# A helical minibinder on an XRE family regulator

The surface covered by this binder combined a largely nonpolar stretch of the target's first helix, a glycine-containing loop, and later helices bearing aromatic and aliphatic side chains, with charged residues around the rim. The target was an XRE family transcriptional regulator from Neisseriaceae, possibly just one domain of it. All structures and binding outcomes here were computed, and none was measured.

Target sequence: MNLKLLRMAMCMSTETAARVLAARPDHPDGVSETTWKRWEAGKKELPPDMQEHLQKIEQTLKGILGTVAEMPRQADGSGIAYHGGRVQSPDLAYHQQLAATVWAYALGVKTKDLDDE

Starting binder, 93 residues: SVLEKLDDDSLSLEEKEEIFEKEFDKLIKKLDKQNEKILKKREEGFSEEEIKKDVKEFKKTLKKQQKLNDLVLKKYGKDFEPPKFQYELIQNQ

In silico complex, binder last:
């Protein structure tokens, strides 16, 4: 698994990925940024349970981006709407929406900022 | 500028990919800091009018991120690993 590519797909820094992607019920604050950086560099072995956890997140992201690709278009031709001023606790759901907004151009999908209406 | 360097034919693909990744991470870190600043102001009781400028700065950074990603996907999509990975995620739906 390529952890750098996964966190970039999620629009996350290494600090955010350590806190948010590595978070599990038994470790709700994730891991240290140093631990995440060592995993990315291959200087520390990724535990099998963490690998399984991150594979599930990757599959969820794949589903979200696929849904964006198939969304009905708005009247202005946009296929994804978001609130440009939406500021939330930077959790997984926030970064999934940010990823969809930032990478939608790969699909030719226009974005619409609802705050501009 | 970063966009000019990404168009510079004298740079290798690997050099361009490093430039993209550094700028990507820089913009993402800036978005994180701007998000945190707005969240703190809302928690402290600032009105939406009082944070309107901060929200506009966040949106400007978001647009820079979108433009960076769009350029790289359109110009180098199959050749850069980060855009290629995301393209493959989308195509396998």
């Amino acid at each position: 698994m390529n952890l750098k590519l996964l966190r970039m797909a999620m629009c996350m820094s290494t600090e955010t990925a350590a806190r948010v992607l590595a978070a599990r019920p038994d470790h709700p604050d994730g891991v240290s940024e140093t631990t995440w950086k060592r995993w990315e560099a291959g200087k520390k072995e990724l535990p099998p349970d963490m690998q399984e956890h991150l594979q599930k997140i990757e599959q969820t992201l794949k589903g979200i981006l696929g849904t964006v690709a198939e969304m009905p278009r708005q009247a202005d031709g946009s296929g994804i709407a978001y609130h440009g001023g939406r500021v939330q606790s930077p959790d997984l759901a926030y970064h999934q929406q940010l990823a969809a907004t930032v990478w939608a151009y790969a699909l030719g999908v226009k974005t619409k900022d609802l705050d501009d209406e | 500028s970063v966009l000019e360097k990404l168009d510079d034919d004298s740079l290798s693909l690997e050099e361009k990919e490093e430039i993209f990744e550094k700028e990507f991470d820089k913009l993402i870190k800036k978005l994180d800091k701007q998000n945190e600043k707005i969240l703190k102001k809302r928690e402290e009781g600032f009105s939406e009018e009082e944070i309107k400028k901060d929200v506009k700065e966040f949106k400007k950074t978001l647009k820079k991120q979108q433009k960076l990603n769009d350029l790289v996907l359109k110009k180098y999509g199959k050749d850069f690993e980060p855009p290629k990975f995301q393209y493959e995620l989308i195509q396998n739906q």

Binder helix 2 ran from target M8 to the loop around target V87, helix 3 reached from that loop to target Y105, and helix 4 lay against target L5, W103 and K62. Each trial altered the incumbent, the best design up to that point. Residues below belong to the binder unless labelled as the target's.

## The rim and helix 2

Trial 1 was R42->P/K59->G/L73->F/Q93->E. R42 and Q93 had hydrogen-bonded to the target backbone at G85 and K62, L73 had rested on target A106, and K59 had formed salt bridges with target D113, D115 and D116. Once these substitutions were in, predicted affinity was lower. The binder sat differently: F73 met target W103, G59 only grazed target Y105, and P42 and E93 made no lasting contact. Losing the polar anchors probably contributed.

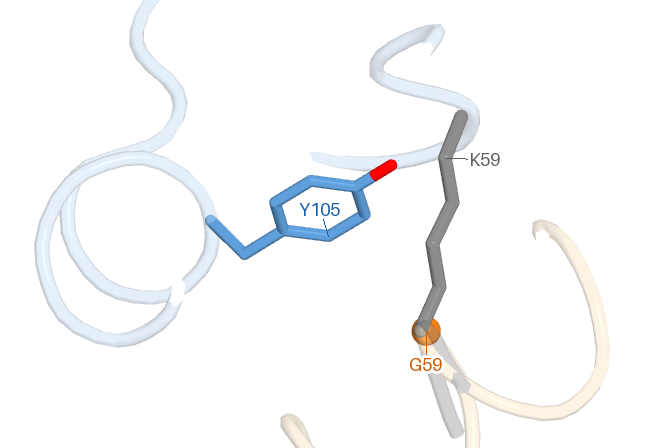
K59->G near target Y105, with the old binder laid onto the new pose; old side chains are gray, new ones orange and target residues blue. In every panel, a dashed line is a polar contact in that particular model; the text counts only contacts that most of the models share.

Trial 2 made E18->K/I28->L/D32->H/L39->M. I28 had lain on target C11 and M12, and D32 had hydrogen-bonded to target T16; L39 had brushed the loop, and E18 had no steady partner. The predicted call was greatly reduced binding. No reliable pose emerged, leaving no new contacts to read, though histidine may have replaced the small aspartate acceptor poorly.

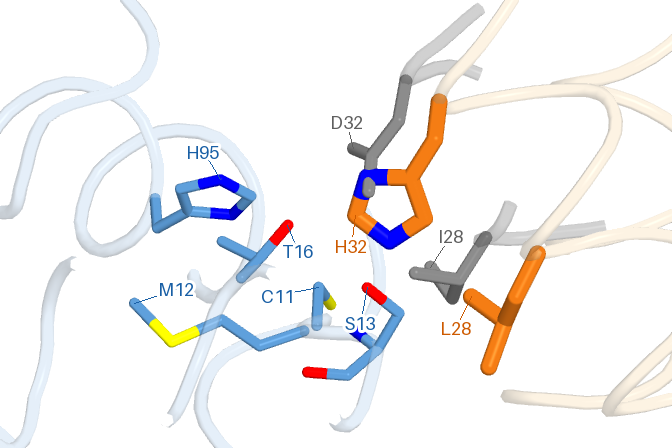
D32->H and I28->L on the earlier pose, near target C11, M12 and T16.

Trial 3 introduced N35->I/R42->M/Q66->K/Q93->L. The original residues had hydrogen-bonded to the target backbone at Q88, G85, T101 and K62, respectively. In this binder, the set was predicted to impair binding severely, and the model could not place it confidently. Isoleucine, methionine and leucine side chains lack the donors for such bonds, a plausible cause.

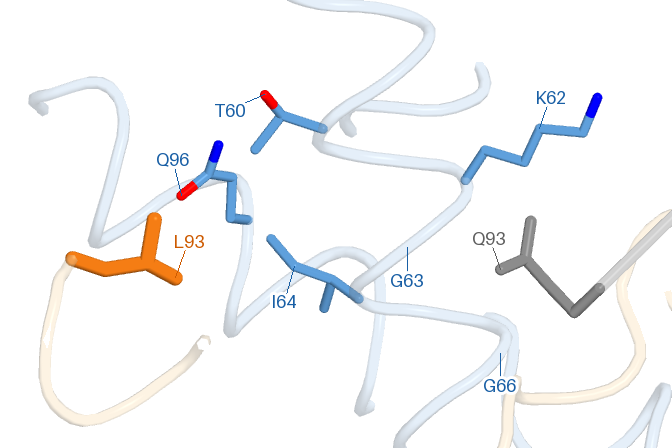
Q93->L on the earlier pose, near target K62, G63 and G66.

Trial 4 was F20->P/E21->W/F24->Y/Q66->F. F20, E21 and F24 had surrounded target M8, with E21 also pairing with target K4, while Q66 had touched target T101, V102 and Y105. On the target, this was a probable major impairment, with no dependable pose. Proline could have disrupted helix 2, and tryptophan could not supply the salt bridge.

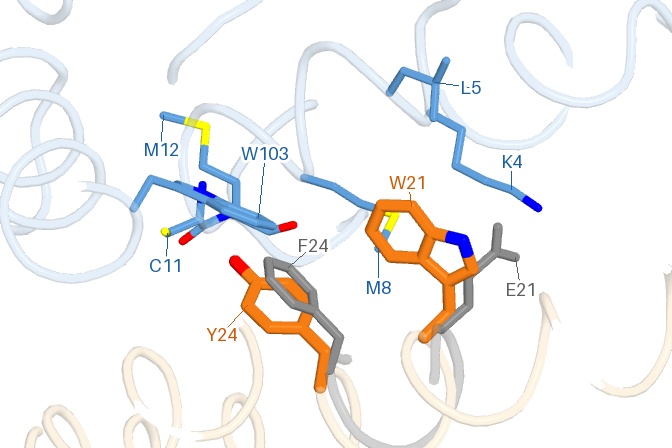
E21->W and F24->Y on the earlier pose, near target K4, M8 and C11.

Trial 5 combined I28->P/K29->I/V55->L/L89->A. I28 and K29 had covered target C11 through S13, V55 had skimmed target G85, and L89 had leaned on target K62. The binder was now expected to bind far less readily, and its placement was uncertain. A mid-helix proline, lacking a backbone NH, was again a suspect.

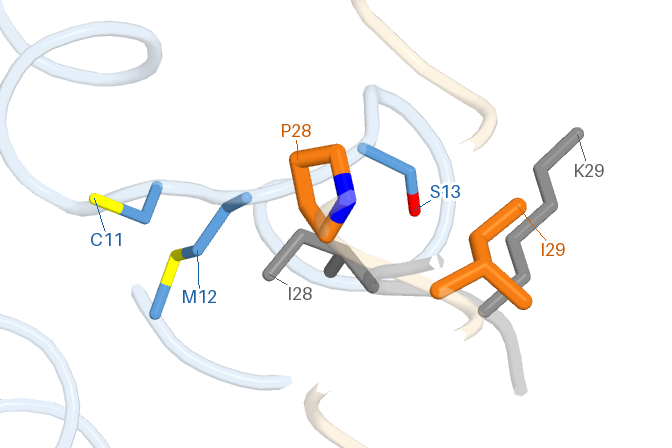
I28->P and K29->I beside target C11, M12 and S13.

## The central helices and the loop

Trial 6 was F24->I/L31->R/N69->K/D70->A. F24 had touched target M8, C11 and W103, while L31 had no steady contact. N69 had lain on target V102 and W103, and D70 on target Y105. Predicted binding was greatly improved, and this design became the incumbent.

R31 hydrogen-bonded to target Y94 and lay along target L98, as suited a long side chain with a polar tip. K69 and A70 both added contact with target A106, whereas I24 kept only target M8. Nearby, F58 and K59 gained target G85 and L62 gained target L98, although R42 lost its backbone bond. The new arginine anchor and the removal of a carboxylate from a nonpolar patch may both have helped, but neither was tested alone.

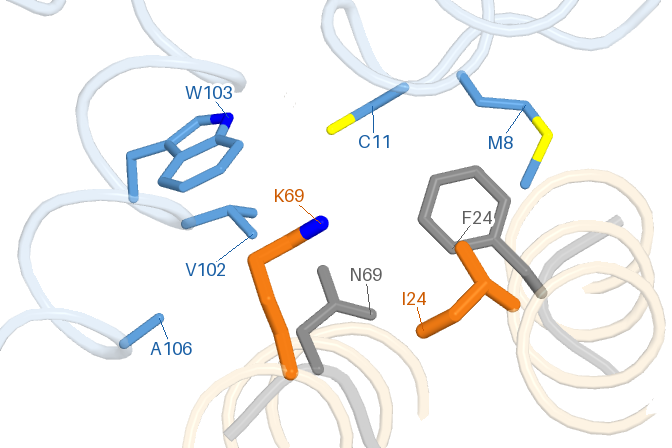
N69->K and F24->I with target M8, C11, V102, W103 and A106.

Trial 7 made I24->Y/I28->M/L39->T/F58->N. I24 had touched target M8, and I28 the stretch from there to target S13; L39 and F58 had flanked target V87. With these in place, computed affinity was much lower and no pose was trustworthy. Smaller polar residues at 39 and 58 may have left the loop's valine poorly covered.

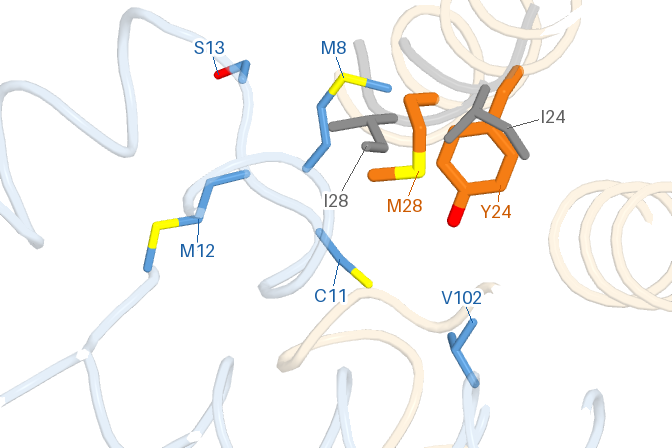
I28->M and I24->Y on the earlier pose, near target M8, C11 and M12.

Trial 8 was E21->Q/P83->F/Q86->R/I90->L. E21 had paired with target K4, Q86 and I90 had met target W103, and P83 had no regular partner. The prediction called for sharply reduced binding, without a settled pose. Glutamine gave up the salt bridge, and arginine may have brought charge into a poorly hydrated spot.

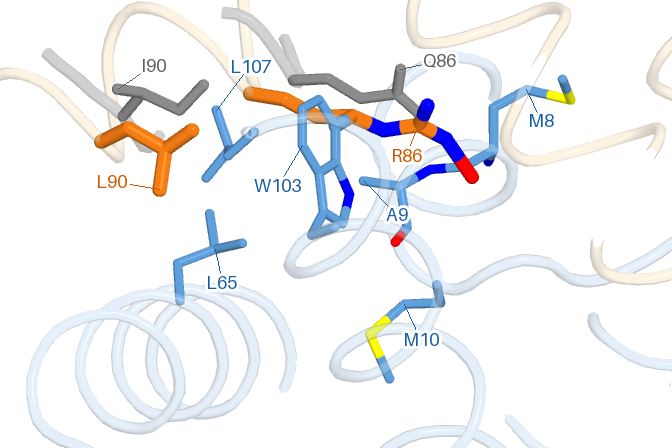
Q86->R and I90->L near target A9, W103 and L107.

Trial 9 introduced K29->L/L39->Y/R42->E/V55->A. L39 had rested on target V87 and Q88; the others had only grazed target S13, V87 and G85, respectively. The set was predicted to impair binding heavily, and no confident placement was found. Such light contacts did not explain so large a loss.

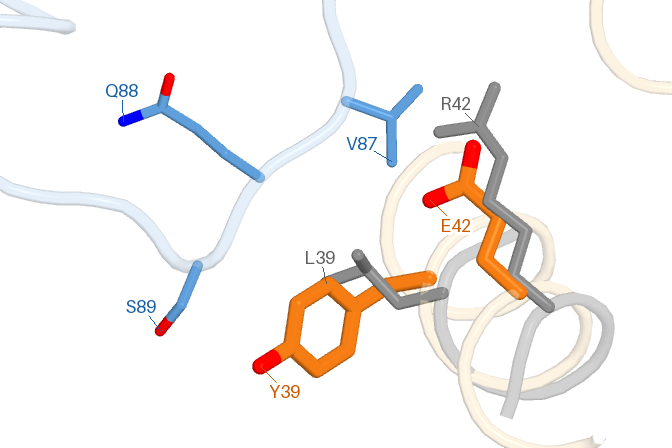
L39->Y and R42->E on the earlier pose, near target V87, Q88 and S89.

Trial 10 was I38->L/F58->S/A70->G/Q93->V. I38 and F58 had shared target V87, A70 had sat on target Y105 and A106, and Q93 had hydrogen-bonded to target E70. This was a probable large impairment, with the pose unresolved. Serine and glycine removed packing surface, and glycine may also have loosened helix 3.

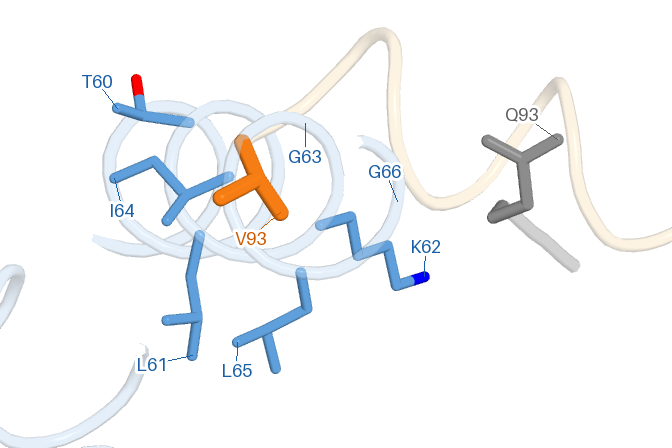
Q93->V on the earlier pose, near target K62, L65 and G66.

Trial 11 combined R31->L/D32->H/N35->D/L39->M. R31 had hydrogen-bonded to target Y94, D32 to target S13 and T16, and N35 to the backbone of target Q88, while L39 had covered target V87. The binder was expected to engage much less readily and had no reliable pose. Histidine could have eased the like-charge approach of D32 to target E15, but disturbing the whole row of hydrogen bonds likely mattered more.

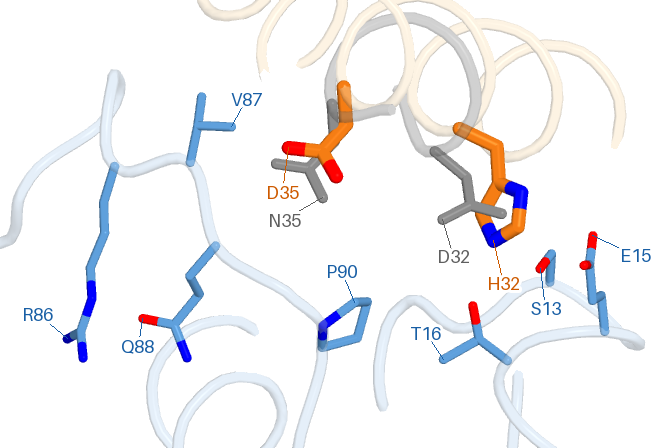
N35->D and D32->H on the earlier pose, near target S13, E15, T16 and Q88.

Trial 12 was I38->M/F58->E/F85->Y/L89->F. I38 and F58 had contacted target V87, F85 had lain on target L5 and L6, and L89 on target K62 and L65. Modelled binding was badly impaired, and the complex was poorly defined. A carboxylate against the loop's valine, or extra bulk on helix 4, could have been responsible.

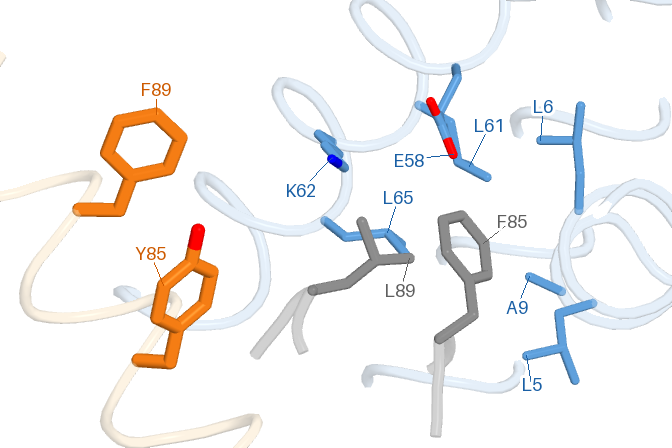
L89->F and F85->Y on the earlier pose, near target L5, L6, K62 and L65.

## Helices 3 and 4 around the aromatic patch

Trial 13 made E21->D/L62->I/Q65->K/Q66->E. E21 had paired with target K4, L62 had touched target L98, and Q66 had lain on target V102 and Y105, with Q65 at the fringe. Afterwards, predicted affinity was far lower, with no credible pose. The changes looked modest, but aspartate shortened the reach to the lysine, and glutamate put charge on a largely nonpolar surface.

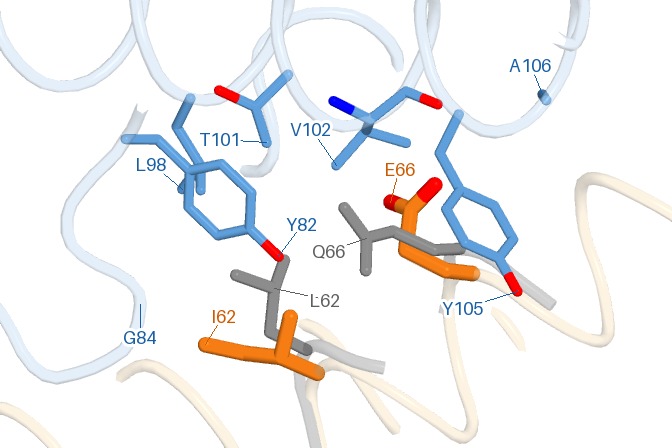
Q66->E and L62->I on the earlier pose, near target L98, V102 and Y105.

Trial 14 was N35->M/Q66->Y/K67->L/K69->P. N35 had bonded to the backbone of target Q88, Q66 and K67 had touched target Y105, and K69 had spanned target V102, W103 and A106. The predicted call was strongly reduced binding.

The pose shifted. M35 met target V87, P90 and Y94 but lost the hydrogen bond, and Y66 moved to target A106. L67 lost steady contact, and A70 also left target Y105. P69 kept the lysine's partners, yet may have strained the helix. New contacts elsewhere, including a restored R42 backbone bond, apparently did not compensate.

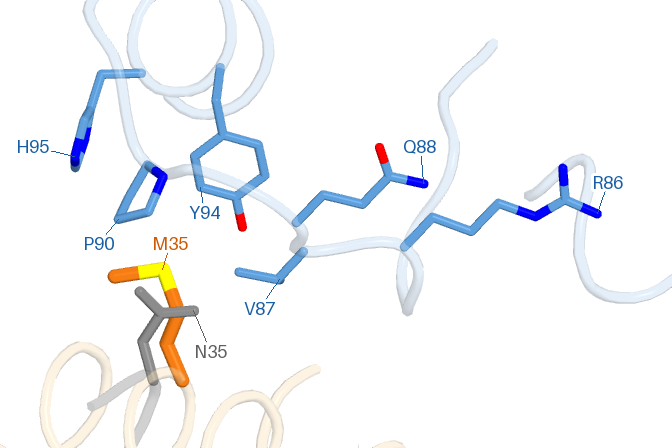
N35->M with target V87, Q88, P90 and Y94.

Trial 15 introduced N35->K/L73->I/Q86->R/I90->V. N35 had held the target loop, L73 had touched target A106, and Q86 and I90 had bordered target W103. These were predicted to impair binding greatly, leaving no assured pose. As in trial 8, arginine at 86 was a possible misfit, though losing N35 could equally have been the cause.

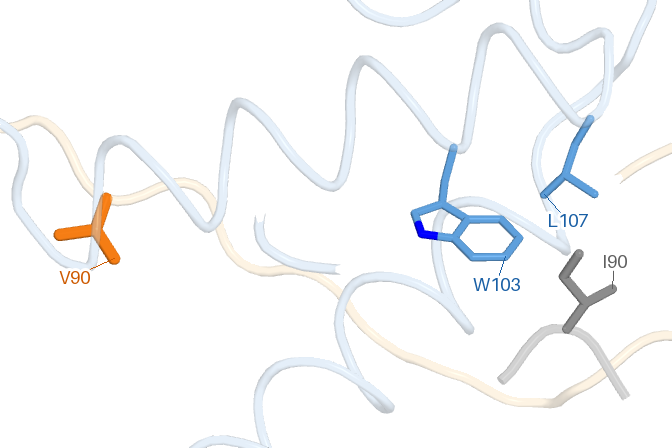
I90->V on the earlier pose, near target W103 and L107.

Trial 16 was R31->L/K69->N/A70->D/Q86->I. R31 had engaged target Y94 and L98, K69 and A70 had covered target V102, W103, Y105 and A106, and Q86 had touched target A9 and W103. The result was a probable severe impairment, with no firm placement. Positions 31, 69 and 70 had reverted to their starting residues, which suggested that they mattered as a group, although I86 confounded the comparison.

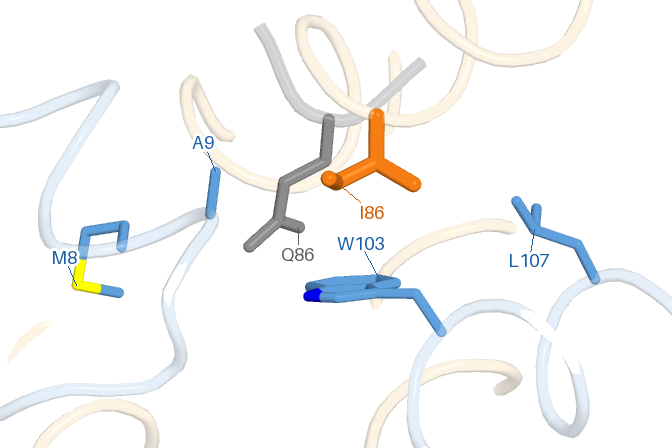
Q86->I with target M8, A9, W103 and L107.

Trial 17 combined I24->F/I28->M/P82->I/Q86->I. I24 and I28 had shared target M8, with I28 extending to target S13. Q86 had touched target A9 and W103, and P82 had no steady contact. The binder was now predicted to bind more readily, and it became the incumbent.

I82 reached target L5, M8, A9 and W103, while I86 offered a nonpolar side chain to the glutamine's former partners. F24, the starting residue, regained target C11, and M28 covered target C11 through S13. F20 gained target M8 and L73 gained target L107, although K69 lost target A106. Fuller hydrophobic packing was the likely benefit, with no single substitution isolated. M28 and I86 had both appeared in losing sets, showing how companions could obscure an acceptable residue.

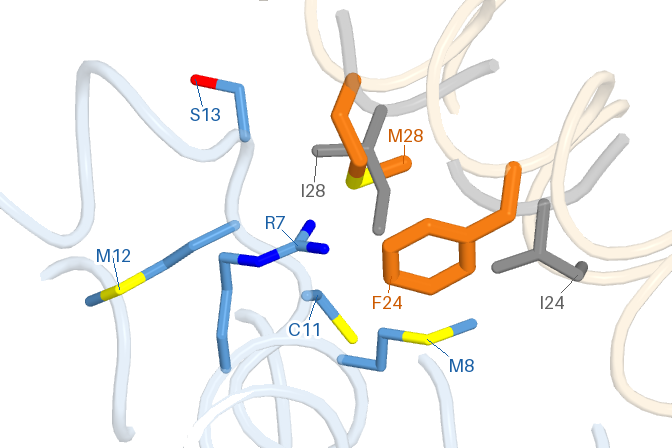
I28->M and I24->F with target M8, C11, M12 and S13.

Trial 18 was D32->V/I82->F/I90->L/Q93->R. D32 had bonded to target S13 and T16, and Q93 to the backbone of target K62. I82 had nestled between target L5 and W103, and I90 against target L65, A69 and L107. Predicted binding was greatly impaired, with no convincing pose. Valine could not accept hydrogen bonds through its side chain, and phenylalanine may have crowded the site at 82.

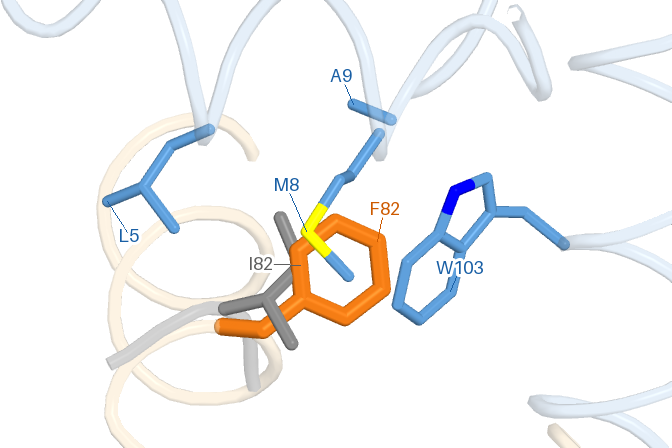
I82->F among target L5, M8, A9 and W103.

Trial 19 made D32->Q/L39->H/K59->V/Q93->L. D32 and Q93 had made the same hydrogen bonds, L39 had covered target V87 and Q88, and K59 had paired with target D113 and D116. Once these were introduced, expected affinity was much lower and the pose was indeterminate. As in trial 1, removing the lysine and the terminal glutamine plausibly weakened the rim.

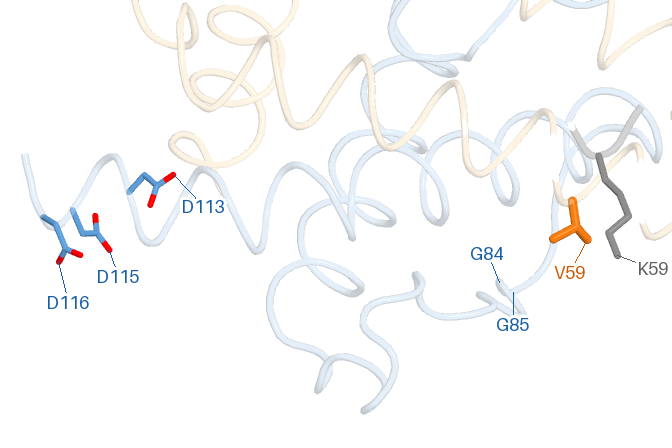
K59->V near target G84, G85, D113, D115 and D116.

## What the target wants from a binder

The best design overall came from trial 17. It carried L31->R/N69->K/D70->A from trial 6 together with I28->M/P82->I/Q86->I, and position 24 was again phenylalanine. Its modelled interface was confident, and it was predicted to bind far better than the start.

Final binder: SVLEKLDDDSLSLEEKEEIFEKEFDKLMKKRDKQNEKILKKREEGFSEEEIKKDVKEFKKTLKKQQKLKALVLKKYGKDFEIPKFIYELIQNQ

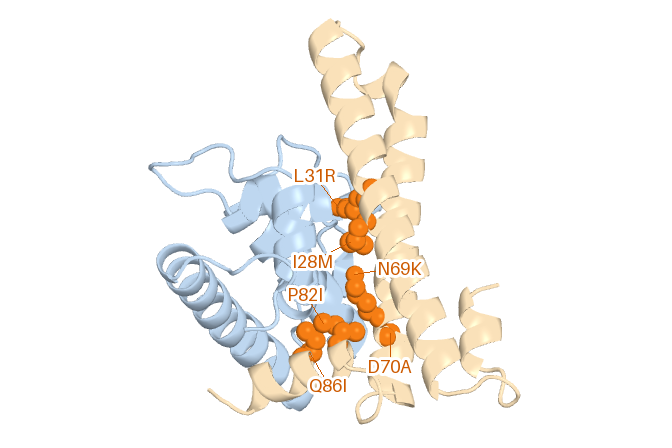
The whole final complex, with the target pale blue, the binder pale orange and side chains that differ from the start as orange spheres.

The predictions favored a hydrophobic center. F20, F24 and M28 covered target M8, C11 and M12, while I82, F85 and I86 packed around target L5, A9 and W103, and L89 and I90 met target L65. Along helix 3, Q66, the long stem of K69, the small A70 and L73 suited the surface from target V102 to L107. I38, L39 and F58 enclosed target V87.

Around that center, the predictions favored matched polar partners: E21 and D25 for target K4 and R7, K59 for target D113 and D116, R31 for target Y94, and D32 for target S13 and T16. N35, R42 and Q93 supplied hydrogen bonds to the target backbone.

They disfavored sets that put proline within helices 2 or 3, polar residues at 58, arginine at 86, or carboxylates at 66 or 70, as well as sets that replaced D32, N35, K59 or Q93. Because every trial changed several residues, these preferences were inferences about combinations, and no single position was proven essential.